Scientist: The target is a Dothideomycetes ABM domain-containing protein: MTSQIPIMFTLPPSNRHELILLDVEKPSLKALNKQLTATIASSPNCEEFMAKHKAADTPKEQILELKVHWSSAGRDRKVWPEYTIVTEANFPAILEVLSKGDAKDVLEVKVGKEE

The starting design is a 94-residue minibinder: SRAMIIAAFRVAAGVFRGRLEEYLREAGTERDRRNFRDFRAAVDRILAEARTIDEYERGFRELYAFIRSRGEREVAAEFFSILRAALRIKRELQ

Predicted structure:
């Protein structure tokens, strides 16, 4: 029951936020992408974003990029980057950091056409 | 569970507090800076004093009304999405 942590994500350029329960014991970026896609499709917070996406003739609901924006709370800004782009290689380390933090870090989700 | 719902509310409050710090850095008027400081204080009060799910929820709803009463429409819209996210997690886990 402690294998999940709540984490917020955003869908720029909107200022909408959403929450998910993130699995930190079995890192799978594919599973996270699937979870985010399902959440985006069903959440009222994402509805305005999705309507704008469809109107702009961008039919893809593919996640193109994930960033973690590191909170500055309790962190030395000279050591910590503003964000880190999530990759398969760094995902387990990112999860470790997220699981031990104050949970003020935010995922930025970029949705768009696959290319 | 109850502990996970409370954790979700605390995450939501912490993220919004961080957003208020950004709003403070970018504020162009003393009125806005005063408002954002007042909102930050309200968030800190919730984090320090709330114990139960109902207390977190009531605190969030009161904060939303407070933000709206100060006419900070962009901040209110952003906080509303955060409130709805926390409420969704509560519904899913109850």
């Amino acid at each position: 029951m402690t294998s999940q942590i709540p984490i917020m994500f955003t869908l720029p350029p909107s200022n909408r936020h959403e929450l998910i329960l993130l699995d930190v014991e079995k890192p799978s970026l594919k599973a996270l992408n699937k979870q985010l896609t399902a959440t985006i499709a069903s959440s009222p917070n994402c509805e305005e974003f999705m309507a704008k996406h469809k109107a702009a003739d961008t039919p893809k609901e593919q996640i193109l990029e994930l960033k973690v924006h590191w909170s500055s709370a309790g962190r030395d800004r000279k050591v910590w980057p503003e964000y880190t782009i999530v990759t398969e290689a760094n995902f387990p380390a990112i999860l470790e950091v997220l699981s031990k933090g104050d949970a003020k870090d935010v995922l930025e989700v970029k949705v768009g056409k696959e290319e | 569970s109850r502990a996970m719902i409370i954790a979700a509310f605390r995450v939501a409050a912490g993220v919004f507090r961080g957003r208020l710090e950004e709003y403070l850095r970018e504020a162009g008027t003393e009125r806005d800076r005063r408002n954002f400081r007042d909102f930050r204080a309200a968030v800190d009060r919730i984090l320090a004093e709330a114990r139960t799910i109902d207390e977190y929820e009531r605190g969030f709803r009161e904060l939303y009304a407070f933000i709206r009463s100060r006419g900070e429409r962009e901040v209110a819209a952003e906080f509303f999405s955060i409130l709805r996210a926390a409420l969704r997690i509560k519904r899913e886990l109850q």

Where do they meet?

Colleague: Binder helix 1 lies across the target's Pro6, Met8 and Val106. Helix 4 follows the target's Asn15 to Leu21 and reaches its Pro44 and Asn45. Every structure and binding effect here is a computed prediction, not a measurement.

Scientist: What happens in the first round, with A42E and R88Y?

Colleague: The pair is predicted to boost binding and becomes the current lead. On helix 4, Arg88 gives up a salt bridge to the target's Glu18 and a hydrogen bond to its Leu19 backbone, while the tyrosine rests against Glu18, Ser43 and Pro44. Binder Ser81 gains hydrogen bonds to the target's Asn15 and His17. Position 42, on helix 2, makes no lasting contact either way, but neither substitution can be credited alone.

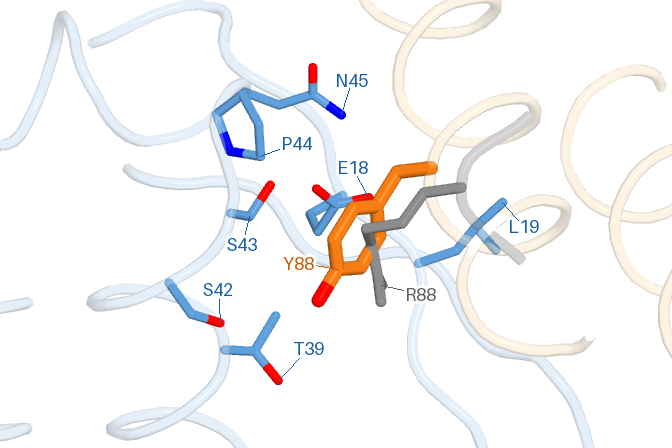
R88Y near the target's Glu18, Ser43 and Pro44, with the old side chain gray, the new one orange and target residues blue. Here and below, any dashes link polar atoms that lie close in one sampled model; a bond that most other predictions lack is treated as absent in the text.

Scientist: And A8S with A12V, on helix 1?

Colleague: They are predicted to diminish binding sharply, leaving no reliable bound structure. Ala8 sits against the target's Pro6, and Ala12 grazes its Met8. A hydroxyl may suit that nonpolar spot poorly, or branched valine may crowd it.

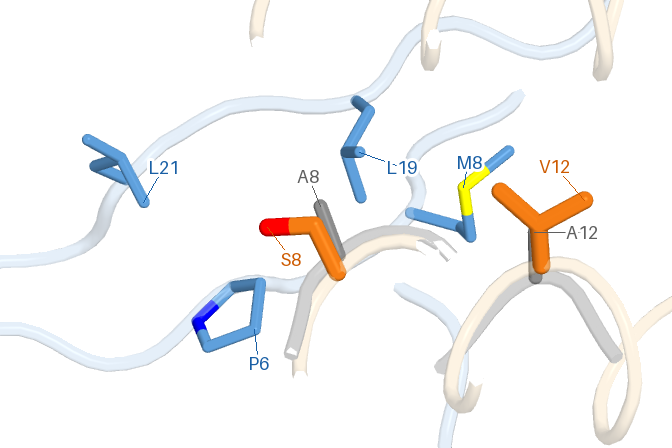
A8S and A12V beside the target's Pro6, Met8 and Leu19.

Scientist: What about R25V, on the same helix?

Colleague: Predicted binding is essentially unchanged, so the lead stays. Arg25 lies near the target's Arg77, and valine removes that pairing of positive charges without forming a stable contact. The repulsion apparently costs little.

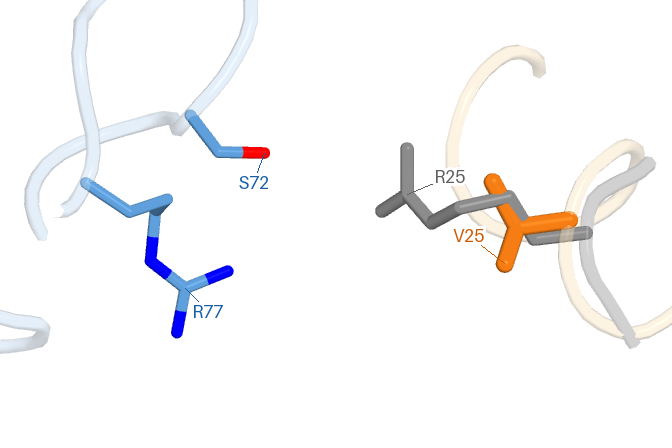
R25V near the target's Ser72 and Arg77.

Scientist: And R25S?

Colleague: Predicted binding again holds level, and the lead stands. Serine also makes no persistent contact, although binder Met4 now touches the target's Thr2. Position 25 seems to tolerate both polar and nonpolar replacements.

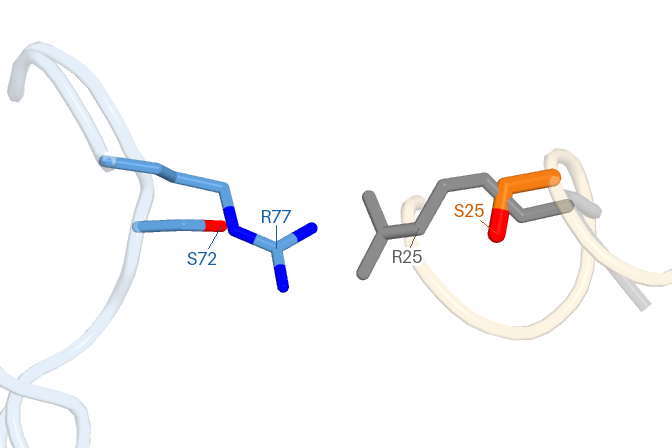
R25S with the target's Ser72 and Arg77.

Scientist: How do M4Y and G14Y fare?

Colleague: They are predicted to diminish binding greatly, and the binder's placement becomes uncertain. On helix 1, flexible Met4 fits against the target's Pro6 and Leu21, while Gly14 skims its Lys104. A rigid ring could be too bulky at either position.

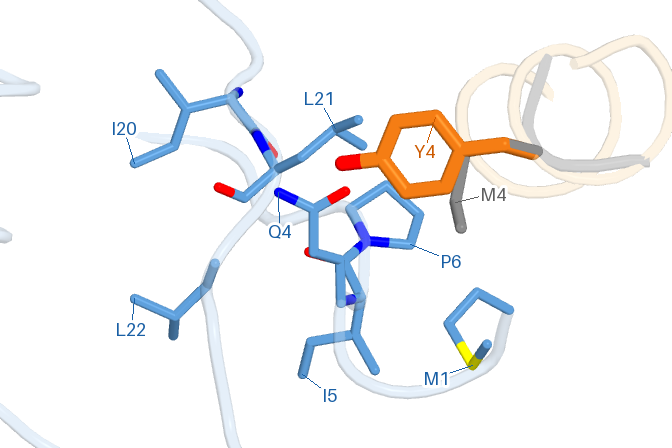
M4Y, overlaid on the earlier design's pose, near the target's Gln4, Pro6 and Leu21.

Scientist: What about I82N with Y88L?

Colleague: This round is predicted to diminish binding severely, with no dependable complex. Helix 4's Ile82 nestles against the target's Met8 and His17, where asparagine would put a polar amide into hydrophobic packing. Leucine may also fail to replace Tyr88's contacts with the target's Glu18, Ser43 and Pro44. Either could be responsible.

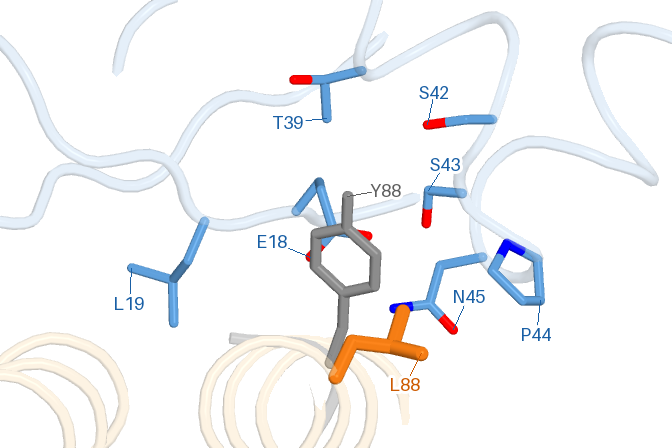
Y88L, superimposed on the earlier pose, near the target's Glu18, Ser43 and Pro44.

Scientist: And A85S by itself?

Colleague: It is predicted to diminish binding steeply, with no convincing docking. Ala85, on helix 4, presses against the target's His17, Glu18 and Leu19. Serine adds just an oxygen, so I infer that this snug spot cannot readily bury a hydroxyl.

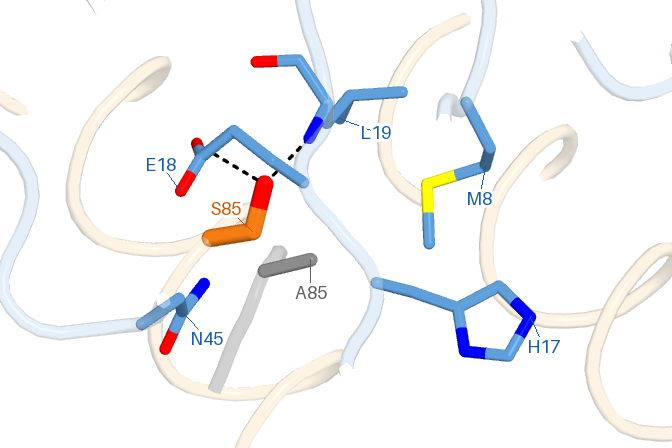
A85S facing the target's His17, Glu18 and Leu19.

Scientist: What do V15Y and R25Q do?

Colleague: They are predicted to diminish binding substantially. Helix 1's Val15 contacts the target's Met8, Lys104 and Val106. Tyrosine trades Lys104 for a hydrogen bond to the target's His17, while binder Ala8 loses the target's Pro6 and binder Ile82 loses Met8. Gln25, like the earlier replacements there, makes no lasting contact. I suspect the large ring disturbs neighboring packing, though it isn't tested alone.

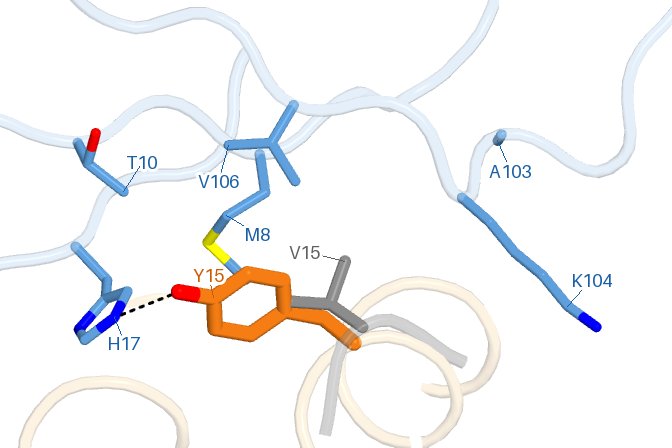
V15Y among the target's Met8, His17, Lys104 and Val106.

Scientist: And E78R with L93D, on helix 4?

Colleague: The pair is predicted to diminish binding heavily, and the arrangement becomes unreliable. Glu78 only brushes the target's His17 in this lead, while Leu93 covers its Leu21. A carboxylate against leucine is a plausible penalty, but the charge reversal at 78 may contribute.

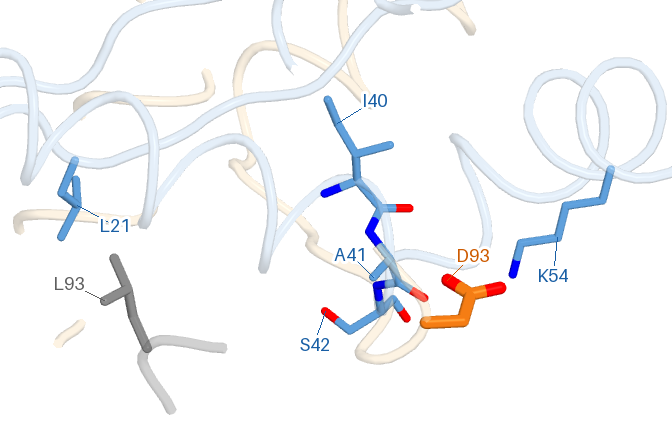
L93D near the target's Leu21, shown on the earlier design's pose.

Scientist: How about A7Q with S81K?

Colleague: They are predicted to diminish binding drastically, with no trustworthy placement. Ala7, on helix 1, touches the target's Pro6. Ser81, on helix 4, hydrogen-bonds to the target's Asn15 and His17 backbones and the His17 side chain. Lysine probably cannot reproduce those short-range bonds, and glutamine may crowd the proline.

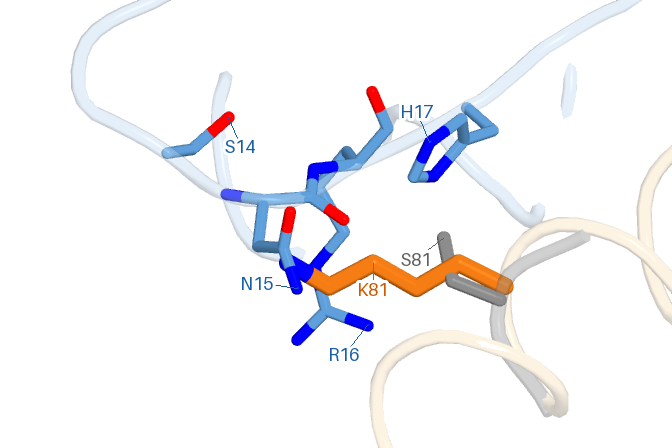
S81K, overlaid on the earlier pose, beside the target's Asn15, Arg16 and His17.

Scientist: And A7S with S81V?

Colleague: These too are predicted to diminish binding greatly, leaving the complex ill-defined. Valine lacks Ser81's hydrogen-bonding hydroxyl, and Ser7 brings a polar group to the target's Pro6. Staying small apparently isn't enough for this pair.

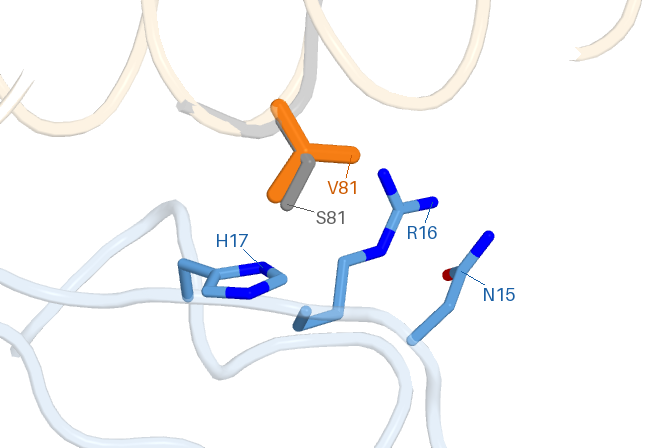
S81V next to the target's Asn15, Arg16 and His17.

Scientist: What does A7R do alone?

Colleague: It is predicted to diminish binding strongly. Arginine keeps alanine's contact with the target's Pro6 and adds Ile5, so the contacts don't explain the drop. Perhaps a long, charged side chain is costly beside these nonpolar residues.

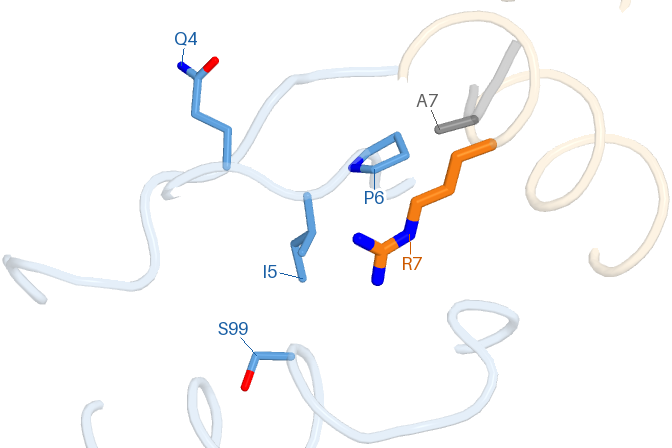
A7R alongside the target's Ile5 and Pro6.

Scientist: And E78D?

Colleague: It is predicted to diminish binding sharply, with no reliable docking. Aspartate keeps the charge but is shorter and less favorable in helices. Either difference might matter, but Glu78's faint contact with the target's His17 doesn't account for so large an effect.

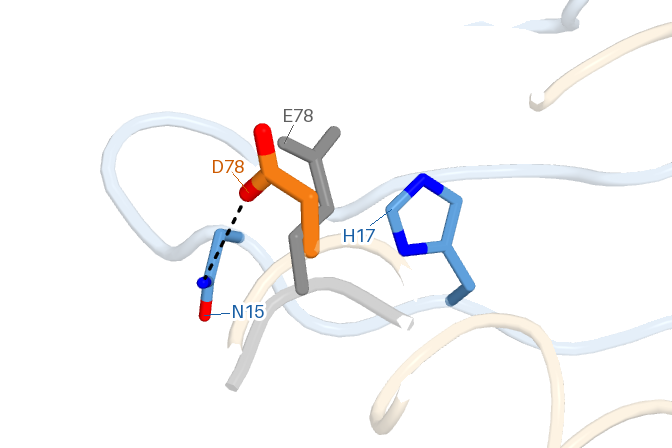
E78D near the target's Asn15 and His17.

Scientist: What about L93F?

Colleague: It is predicted to diminish binding severely, and no convincing complex forms. Phenylalanine is hydrophobic too, so leucine's fit against the target's Leu21 probably depends on shape as well.

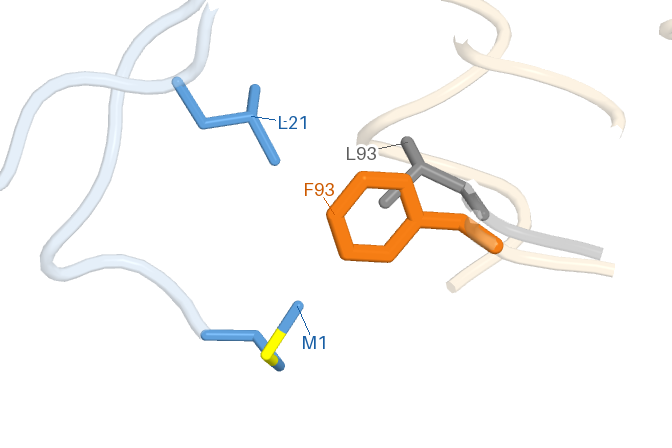
L93F with the target's Met1 and Leu21.

Scientist: And A86W, on helix 4?

Colleague: It is predicted to boost binding and joins A42E and R88Y in the current lead. Tryptophan, like alanine, only grazes the target's Leu19. Elsewhere, binder Glu78 gains a hydrogen bond to the target's Asn15, while Ser81 picks up contact with the target's Arg16 and loses its bonds to Asn15 and the His17 side chain. The benefit may be indirect, through how the helix sits.

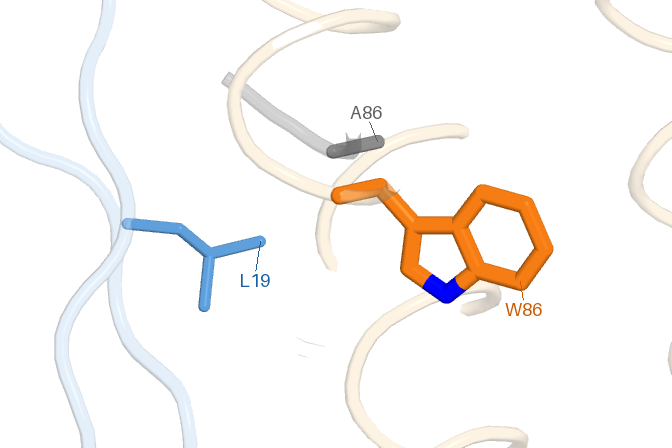
A86W near the target's Leu19.

Scientist: How do A12E and R84F fare?

Colleague: They are predicted to diminish binding greatly, leaving the binder's position uncertain. Ala12 lightly touches the target's Met8 and Leu19, nonpolar surroundings for a glutamate. Helix 4's Arg84 lies against the target's Pro44 and hydrogen-bonds to its Asn45, a bond phenylalanine's ring cannot make. Both changes could hurt.

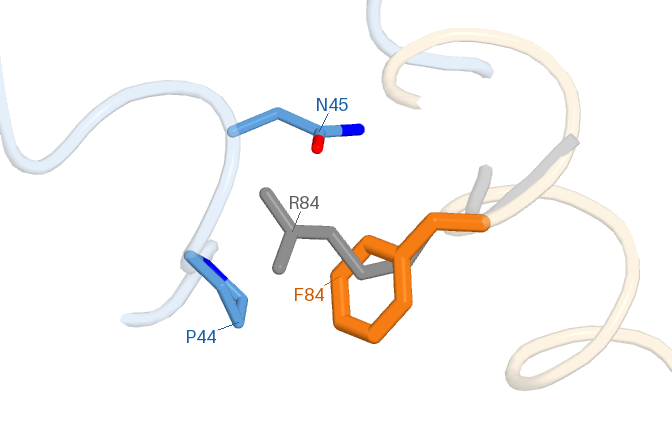
R84F, superimposed on the earlier pose, beside the target's Pro44 and Asn45.

Scientist: What about A12G with Y88R?

Colleague: This pair is predicted to boost binding and is carried forward. Tyr88 has no lasting target contact in the tryptophan-bearing lead, whereas arginine restores the salt bridge to the target's Glu18 and the bond to its Leu19 backbone. Gly12 just brushes the target's Met8. The recovered polar contacts are a likely explanation, though glycine's share is unknown.

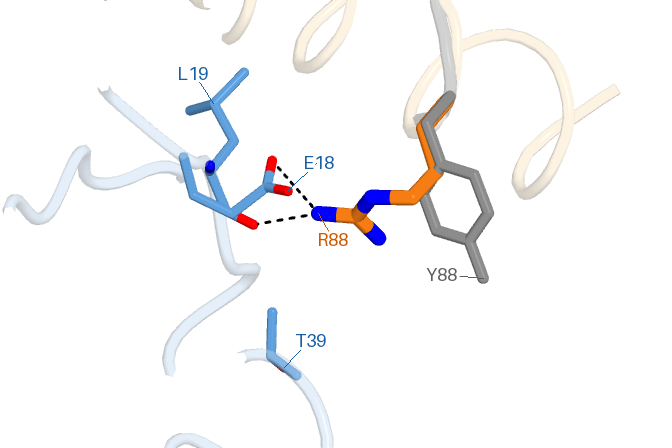
Y88R near the target's Glu18, Leu19 and Thr39.

Scientist: And G14K?

Colleague: It is predicted to diminish binding, so the lead stays. Glycine only skims the target's Lys104, whereas lysine lies against it and forms a salt bridge with the target's Asp102. Binder Arg19 also gains contact with the target's His17. These additions don't explain the loss, though placing two lysines together may offset the bridge.

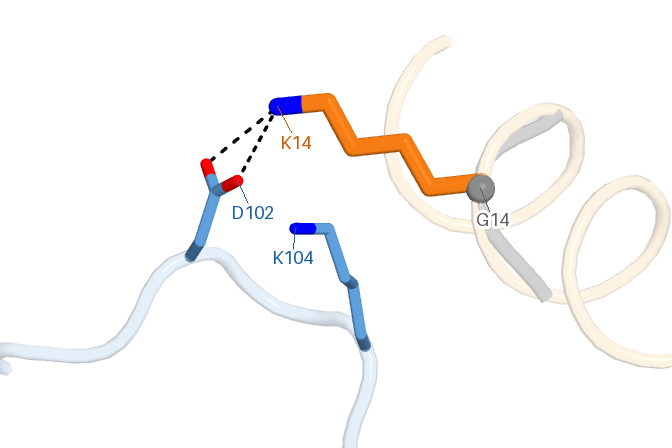
G14K beside the target's Asp102 and Lys104.

Scientist: Which design comes out best overall?

Colleague: The one carrying A12G, A42E and A86W, with Arg88 restored. It is predicted to bind far better than the start, with a confidently modelled interface: SRAMIIAAFRVGAGVFRGRLEEYLREAGTERDRRNFRDFRAEVDRILAEARTIDEYERGFRELYAFIRSRGEREVAAEFFSILRAWLRIKRELQ

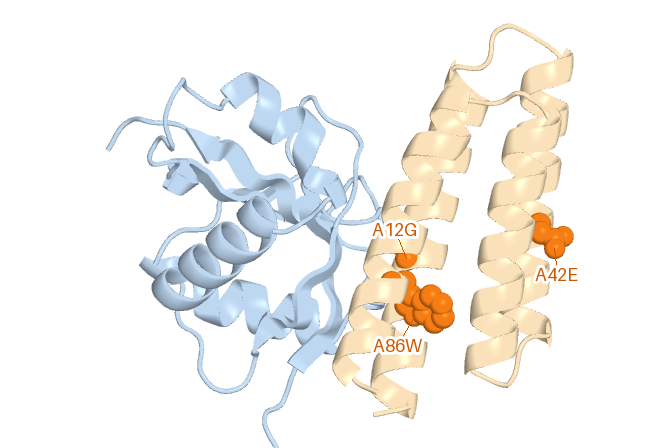
The final complex, with the target pale blue, the binder pale orange and side chains differing from the start as orange spheres.

Scientist: So what does this target want from a binder?

Colleague: The predictions favor closely fitting nonpolar side chains over the target's Pro6, Met8, Leu19 and Leu21. The binder supplies Met4, Ala7, Ala8, Val11 and Val15 on helix 1, and Ile82, Ala85, Ile89 and Leu93 on helix 4. Alongside them, its Glu78 and Ser81 hydrogen-bond to the target's Asn15 to His17 loop, Arg84 bonds to the target's Asn45, and Arg88 pairs with the target's Glu18. The best design is tiny at binder position 12 and bulky at 86, while 25 seems permissive.

They disfavor a hydroxyl at binder position 85, a long charged side chain at 7 or 14, a shorter acid at 78 and an aromatic ring at 93. Paired substitutions also suggest caution with rings at 4 and 15, and with replacing Ser81 or Arg84. An extra contact or salt bridge alone doesn't ensure better predicted binding.